# Mutating a nanobody against a DUF1653 domain-containing protein

The target, a DUF1653 domain-containing protein: MTTMKKPDIGTKMYFVCEHLYCIPNHAGPVKEYCVCEAEVVGFFTGGYTEVQLVGDDPNGHRTPYYFKLSEIGERVFYAPEEAAGYAQTLTVRYERIWGWLGAPDIPMRRPWENLLKSRKEGTT

The starting nanobody: QLQLVESGGGLVQAGGSMRLSCAASGSIKDYEHGWHRQAPGKQRELVAMIDSEIALFDDSVKGRFTISRDNTKNTVYLQMNSLKVEDTAVYYCARRESDSSYWDYWGQGTQVTVSS

Computed backbone of the complex, before any changes:
């Protein structure tokens, strides 16, 4: 049985966080998707492996996160641009649902967008 | 909104046993629950988890700890046997939605101290 390779302790990884914020003159909070960075600190090895990560949440609080090894490349990534691509997918899906519910157009922040522009223009 | 309250911690001799309880203020069905522990100066670590189908344990506690739940009492239990000094920590009960990367509710923690 082939086992997925565990990332090394200290490896930086990237995933999509939800961040709620308020827009002036809007009835309630809106959701944005942003790319969070965290560092591998450990593992849970109980029948399957989870990668334990620690990084800042969108409000700057140091936060533990957990992902299965099988989620690497799906929900947690080695490259921030990959996480930004997933954030884009989630944003489009959310905006479609929001429009279906009849919510008024609101300005949406897209903090992930600059990561995709950086990737298009080249490495680093 | 959801509250998790741990109980059952205290002082125990090495080789002894202790049972922790985590009472939830709402339904535990359809969620994952985990017991985490944090010793002084160390990272908080997941040691056991349970969902509707299976229970899983970190290798450091496998064979010594059991996890169970009672859906009618909305309570999750951690039975700790053959306790070692190294098991000394604050133990936290936590809940997450299936496939979540984040534990969205935590208890306040209960101290377990294992003396030699």
């Amino acid at each position: 049985m082939t086992t997925m390779k565990k990332p090394d302790i200290g490896t930086k990884m990237y995933f999509v966080c939800e961040h709620l914020y308020c827009i002036p003159n809007h009835a309630g909070p809106v959701k944005e998707y942003c790319v969070c960075e965290a560092e591998v600190v450990g593992f849970f090895t109980g029948g399957y492996t989870e990668v334990q990560l620690v990084g800042d949440d969108p409000n700057g609080h140091r936060t533990p996160y957990y992902f299965k090894l099988s989620e690497i490349g799906e929900r947690v990534f080695y490259a921030p641009e990959e996480a930004a691509g997933y954030a884009q997918t989630l944003t489009v899906r959310y905006e479609r649902i929001w429009g279906w519910l009849g919510a008024p157009d609101i300005p949406m922040r897209r903090p992930w967008e600059n990561l995709l522009k950086s990737r298009k223009e080249g490495t680093t | 909104q959801l509250q998790l309250v741990e109980s059952g911690g205290g002082l125990v001799q090495a080789g002894g046993s202790m049972r922790l309880s985590c009472a939830a203020s709402g339904s535990i069905k359809d969620y994952e629950h985990g017991w985490h522990r944090q010793a002084p100066g160390k990272q908080r670590e997941l040691v056991a988890m349970i969902d509707s189908e299976i229970a899983l344990f970190d290798d450091s506690v496998k064979g010594r700890f059991t996890i169970s739940r009672d859906n009618t009492k909305n309570t999750v239990y951690l039975q700790m046997n053959s306790l070692k000094v190294e098991d000394t920590a604050v133990y936290y009960c936590a809940r997450r939605e299936s496939d979540s990367s984040y534990w969205d509710y935590w208890g306040q923690g209960t101290q377990v101290t294992v003396s030699s």

The site lay mostly on target strands, which presented the aromatic residues F44, Y65, Y66 and F67 along with polar T45 and acidic E50. Target loops added G46, Y48 and R75. The nanobody met the F44 side with CDR2 and nearby framework residues, and the Y66 side with CDR3. Numbering is sequential along each chain and does not follow an antibody scheme.

All structures and outcomes here were predicted by a model, and none was verified by experiment. Each mutant was compared with its parent, the best design up to that point.

## D99Q and S100Y

In the binder's CDR3, D99 formed a salt bridge with target K68 and a backbone hydrogen bond to target R75, while S100 only grazed target Y66. Replacing them with glutamine and tyrosine was predicted to be harmful.

The model could not place this mutant reliably. The lost charge or the added bulk may have been responsible, but the pair did not separate the two. The starting design remained the parent.

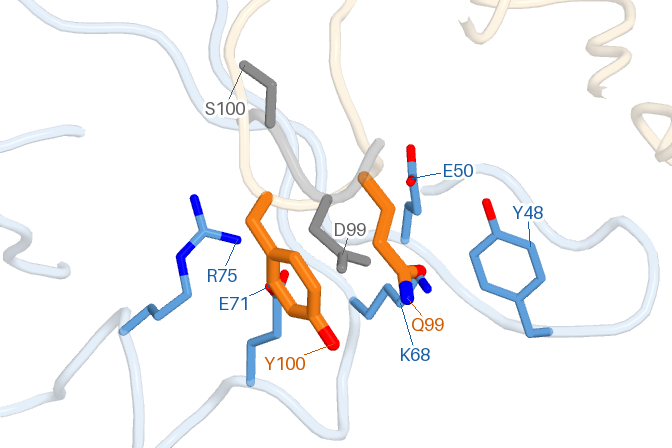
D99Q and S100Y overlaid on the parent's pose, with old side chains in gray, new ones in orange, and target Y48, E50, K68, E71 and R75 in blue. Here and below, any dashes link polar atoms that lie close in one sampled model; some don't hold up in repeat predictions, and the text doesn't count them.

## M49N and D58I

Both of these CDR2 residues rested against target F44. M49 also touched target Y48, and D58 hydrogen-bonded to the backbone of target T45. By the model, the double mutant was less likely to bind.

No dependable pose emerged. Asparagine offers less nonpolar surface than methionine, and an isoleucine side chain cannot hydrogen-bond, so either mutation could have done the damage. Neither was kept.

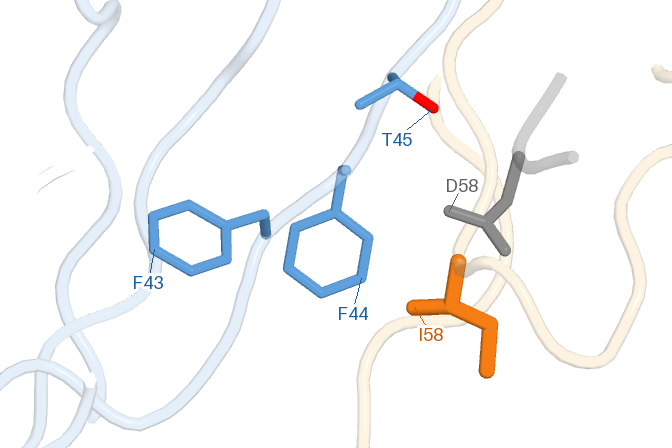
D58I beside target F43, F44 and T45.

## M49Y

Here binder M49, lying against target F44 and Y48, was changed alone to tyrosine. The mutation was predicted to be harmful and was dropped.

Its contacts could not be assigned with confidence. A ring might seem a natural partner for two aromatic residues, but the space may have needed methionine's ability to bend.

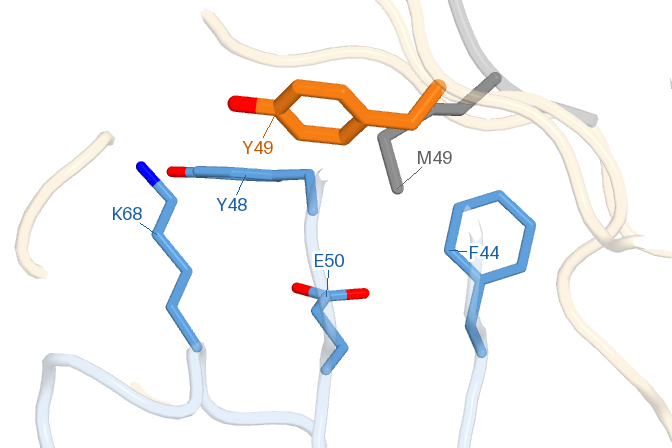
M49Y with target F44, Y48, E50 and K68.

## W103Y

W103 in the binder's CDR3 sat against target Y66. With tyrosine in its place, the model judged the nanobody more likely to bind, and this mutant became the parent.

Y103 still met Y66, but contacts shifted elsewhere. Binder L46 reached target Y66, binder M49 met target E50, and binder D51 hydrogen-bonded to target Y48. Hydrogen bonds from binder D58 and D59 to target T45 were lost, as was the salt bridge from binder D99 to target K68. The smaller ring may have let the whole binder settle differently while preserving the aromatic contact.

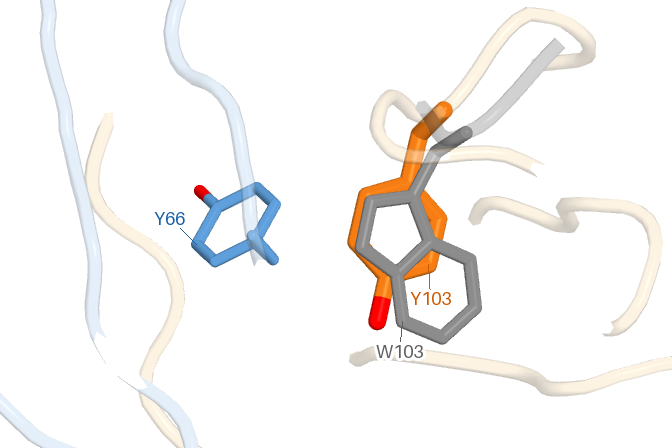
W103Y next to target Y66.

## M49Y again

In the new parent, binder M49 leaned on target E50, giving tyrosine a different setting. This mutant was far less likely to bind, by the model, and methionine stayed.

Again there was no reliable pose. A setback in both backgrounds suggested that the position was poorly suited to a large, rigid ring.

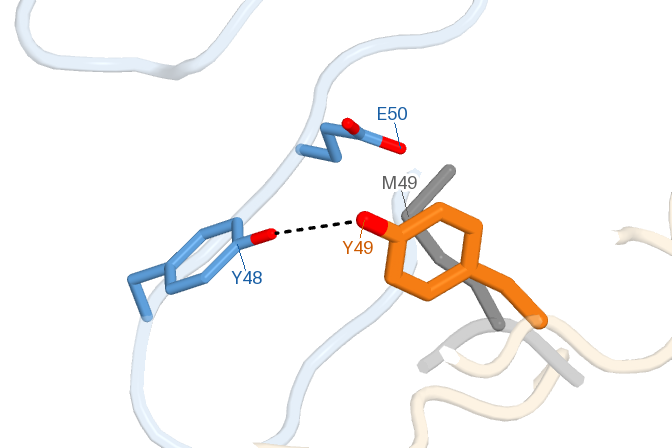
M49Y with target Y48 and E50.

## Y102W

Binder Y102, in CDR3, lay against target Y65. Enlarging it to tryptophan was predicted to be harmful, so the parent stood.

The model did not settle on a complex. Possibly the double ring needed more room than the surface near Y65 offered.

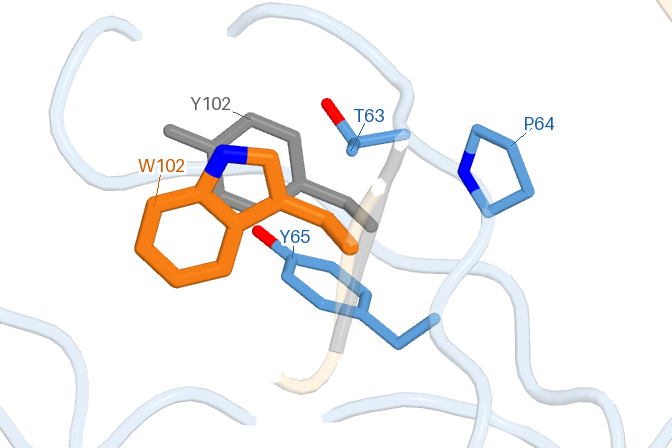
Y102W beside target T63, P64 and Y65.

## L56F and S100Y

L56 in the binder's CDR2 touched target F44, T45, G46, Y48 and E50, whereas binder S100 merely brushed target Y66. Making both aromatic left the nanobody much less likely to bind, according to the model.

Without a trustworthy pose, crowding at either position was only a guess. Both mutations were discarded.

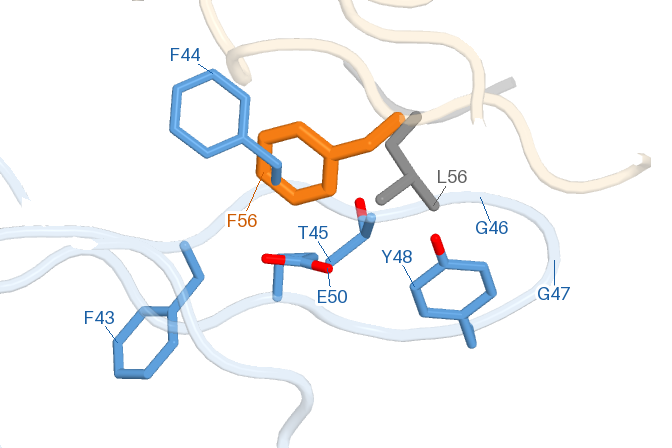
L56F overlaid on the parent's pose, with target F43 through Y48 and E50.

## K29S

K29, in the binder's CDR1, had no consistent contact with the target. Serine there was predicted to be harmless, with no clear gain, and the parent kept its lysine.

S29 made no lasting contact either, which probably explains why removing the charge mattered so little.

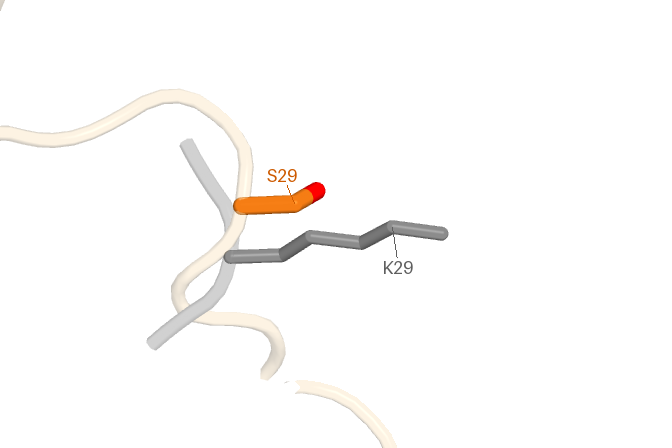
K29S, with no target residue near enough to be drawn.

## L56A

This mutation trimmed binder L56, nestled among target F44, T45, G46, Y48 and E50, to a methyl side chain. The model rated the mutant less likely to bind, and it was set aside.

A56 reached only F44. Binder M49 lost target E50, and binder D51 lost both its hydrogen bond and its packing with target Y48. A new hydrogen bond from binder H36 to target Y66 apparently did not compensate. Alanine was probably too short to fill the space against the target loop.

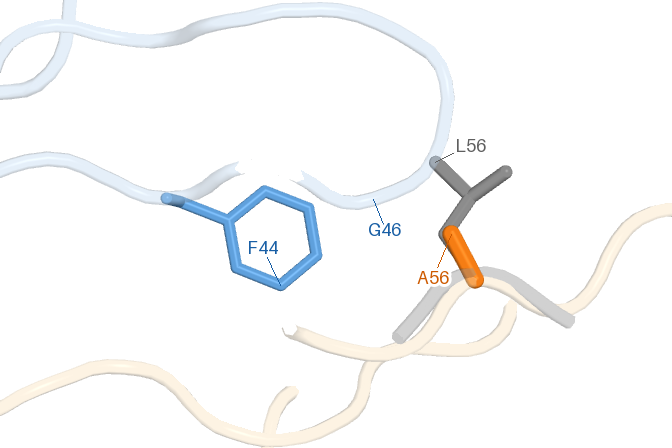
L56A with target F44 and G46, the parent overlaid on the mutant's pose.

## L56F

The same leucine, with the same target neighbors, was next changed alone to phenylalanine. The prediction was that this was harmful, and L56 was retained.

F56 contacted target F44, G46, G47 and Y48, but not T45 or E50. As with alanine, binder M49 came away from E50 and binder D51 from Y48. Since both a smaller and a larger side chain disturbed these neighbors, leucine's size probably helped seat CDR2.

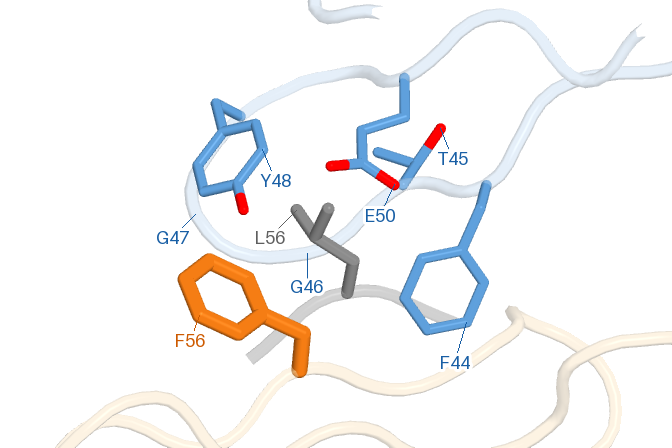
L56F among target F44, T45, G46, G47, Y48 and E50.

## F57Y and S100G

Binder F57, in CDR2, shared a backbone-to-backbone hydrogen bond with target T45, and binder S100 was in glancing contact with target Y66. Together, the two mutations were predicted to be very harmful, and neither was carried forward.

No convincing pose was found. The added hydroxyl at 57 may have fitted poorly, or glycine may have loosened CDR3, but the blame could not be divided.

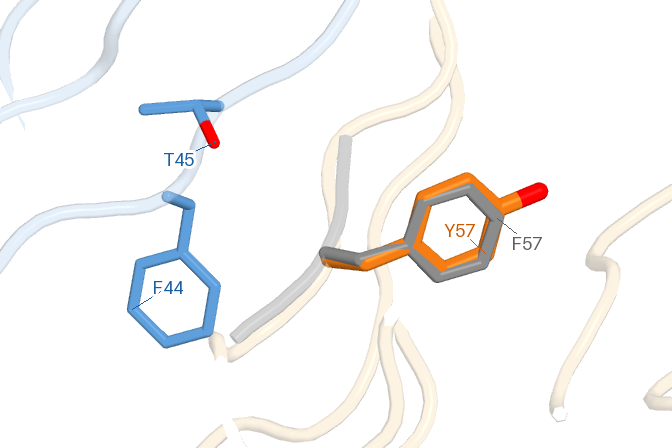
F57Y overlaid on the parent's pose, near target F44 and T45.

## D99N

In this parent, binder D99 held target R75 through a backbone hydrogen bond. With its uncharged counterpart, asparagine, the nanobody was about as likely to bind, by the model, so the parent did not change.

N99 kept that bond, although binder R96 lost a hydrogen bond to the backbone of target Y66. The negative charge at 99 appeared dispensable, as might be expected for a main-chain contact.

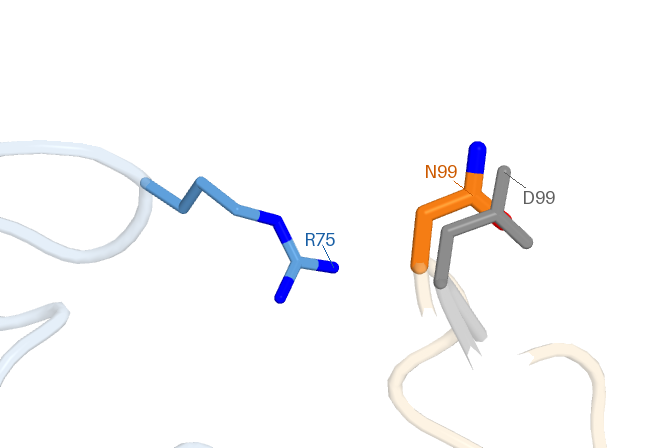
D99N with target R75.

## S100P

Binder S100, which scarcely reached target Y66, was changed alone to proline. The model rated this mutant far less likely to bind, and serine was kept.

The pose was too uncertain to interpret. Proline restricts the backbone, so it may have distorted CDR3 just before S101, whose main chain paired with that of target Y66 in the starting design. A residue with little contact can still matter to a loop's shape.

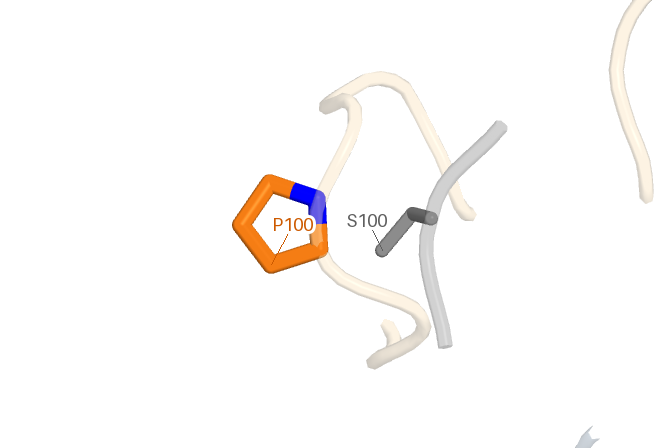
S100P overlaid on the parent's pose, with no target residue near enough to be drawn.

## D51E and L56I

Binder D51, in CDR2, lay against target Y48, hydrogen-bonded to it, and formed a salt bridge with target K68. Binder L56 covered the patch around target F44, G46 and Y48. Changing them to glutamate and isoleucine was predicted to be severely harmful, and the parent stood.

The model gave no reliable arrangement. Both mutations preserve chemistry but alter geometry: glutamate carries the charge farther out, and isoleucine branches closer to the backbone. Either could have spoiled a close fit.

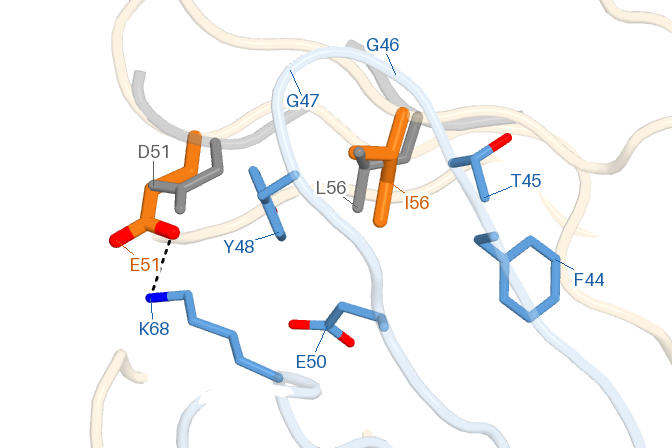
D51E and L56I with target F44 through Y48, E50 and K68.

## D99G and Y102V

Binder D99 made its backbone hydrogen bond to target R75, and binder Y102 rested on target Y65. Shrinking both CDR3 residues was predicted to be helpful, and the double mutant became the parent.

G99 kept the bond to R75, and V102 still touched Y65. Binder D51 lost its salt bridge with target K68, and binder R96 its hydrogen bond to the backbone of target Y66, so the contacts did not explain the gain. A preference for a compact residue at 102 would fit the Y102W result, but glycine's flexibility could equally have helped.

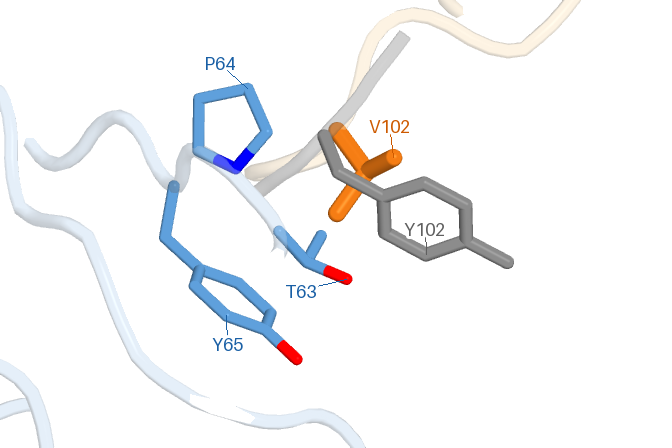
Y102V beside target T63, P64 and Y65.

## F57V

Binder F57, bonded through its backbone to that of target T45, was replaced with valine. By the model, the mutant was more likely to bind, and the mutation was kept.

V57 only skimmed target F44, T45 and G46. The new contacts came from the binder's framework: H36 met target Y66, Q43 met target V41, and R44 made a backbone hydrogen bond to target Q52. Meanwhile, binder L46 left Y66 and binder D51 let go of target Y48. Removing the ring may have allowed a shift that brought more framework against the target.

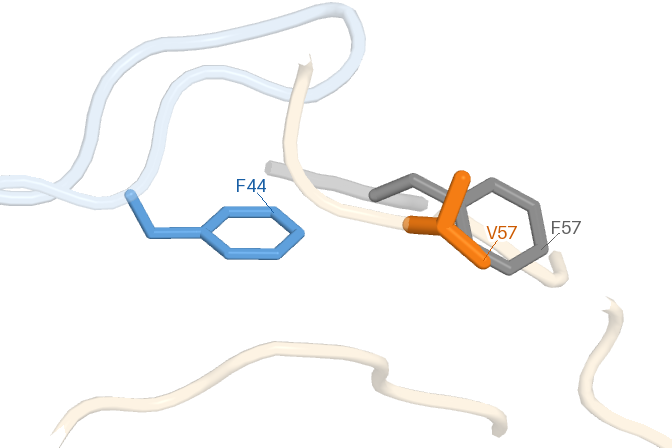
F57V near target F44, the parent overlaid on the mutant's pose.

## R96H

R96 in the binder's CDR3 formed a salt bridge with target E50. Histidine there was predicted to be very harmful, and arginine stayed.

The mutant had no dependable pose. Histidine is shorter and mostly uncharged at neutral pH, so it probably could not replace that charge pair.

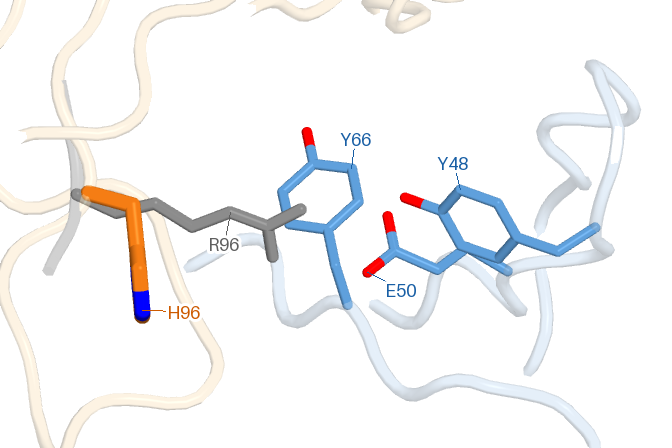
R96H overlaid on the parent's pose, with target Y48, E50 and Y66.

## The resulting design and what the target wants

The best design overall carried F57V, D99G, Y102V and W103Y: QLQLVESGGGLVQAGGSMRLSCAASGSIKDYEHGWHRQAPGKQRELVAMIDSEIALVDDSVKGRFTISRDNTKNTVYLQMNSLKVEDTAVYYCARRESGSSVYDYWGQGTQVTVSS

By the model, it was far more likely to bind than the starting nanobody, and its interface was predicted with confidence.

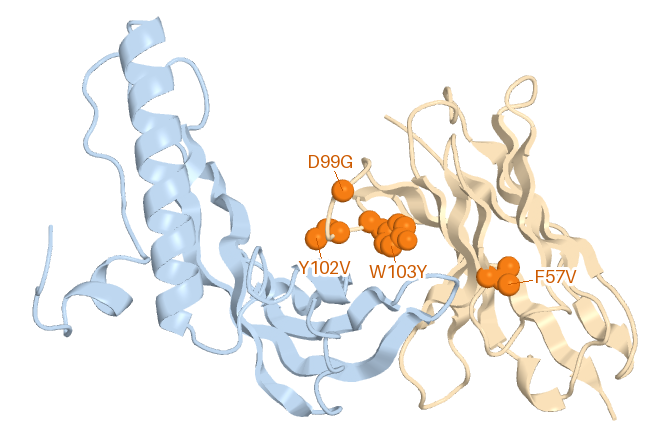
The whole final complex, with the target in pale blue, the binder in pale orange, and side chains that differ from the start as orange spheres.

The predictions favored covering target F44 with binder L46, M49, L56 and D58, while D58 and D59 hydrogen-bonded to target T45. Flexible methionine at 49 and medium-sized leucine at 56 outperformed the alternatives tried, and valine was preferred to phenylalanine at 57. Framework residues H36, Q43 and R44 extended the interface to target Y66, V41 and Q52.

In CDR3, the model favored a long, positive arginine at 96 opposite target E50, backbone pairing between S101 and target Y66, and tyrosine over tryptophan at 103 against that same Y66. Glycine at 99 and valine at 102, facing target R75 and Y65, were favored as a pair.

The predictions argued against tyrosine at binder position 49, alanine or phenylalanine at 56, histidine at 96, proline at 100 and tryptophan at 102. Although the site was rich in aromatic residues, no mutant that added or enlarged a ring on the binder was predicted to help.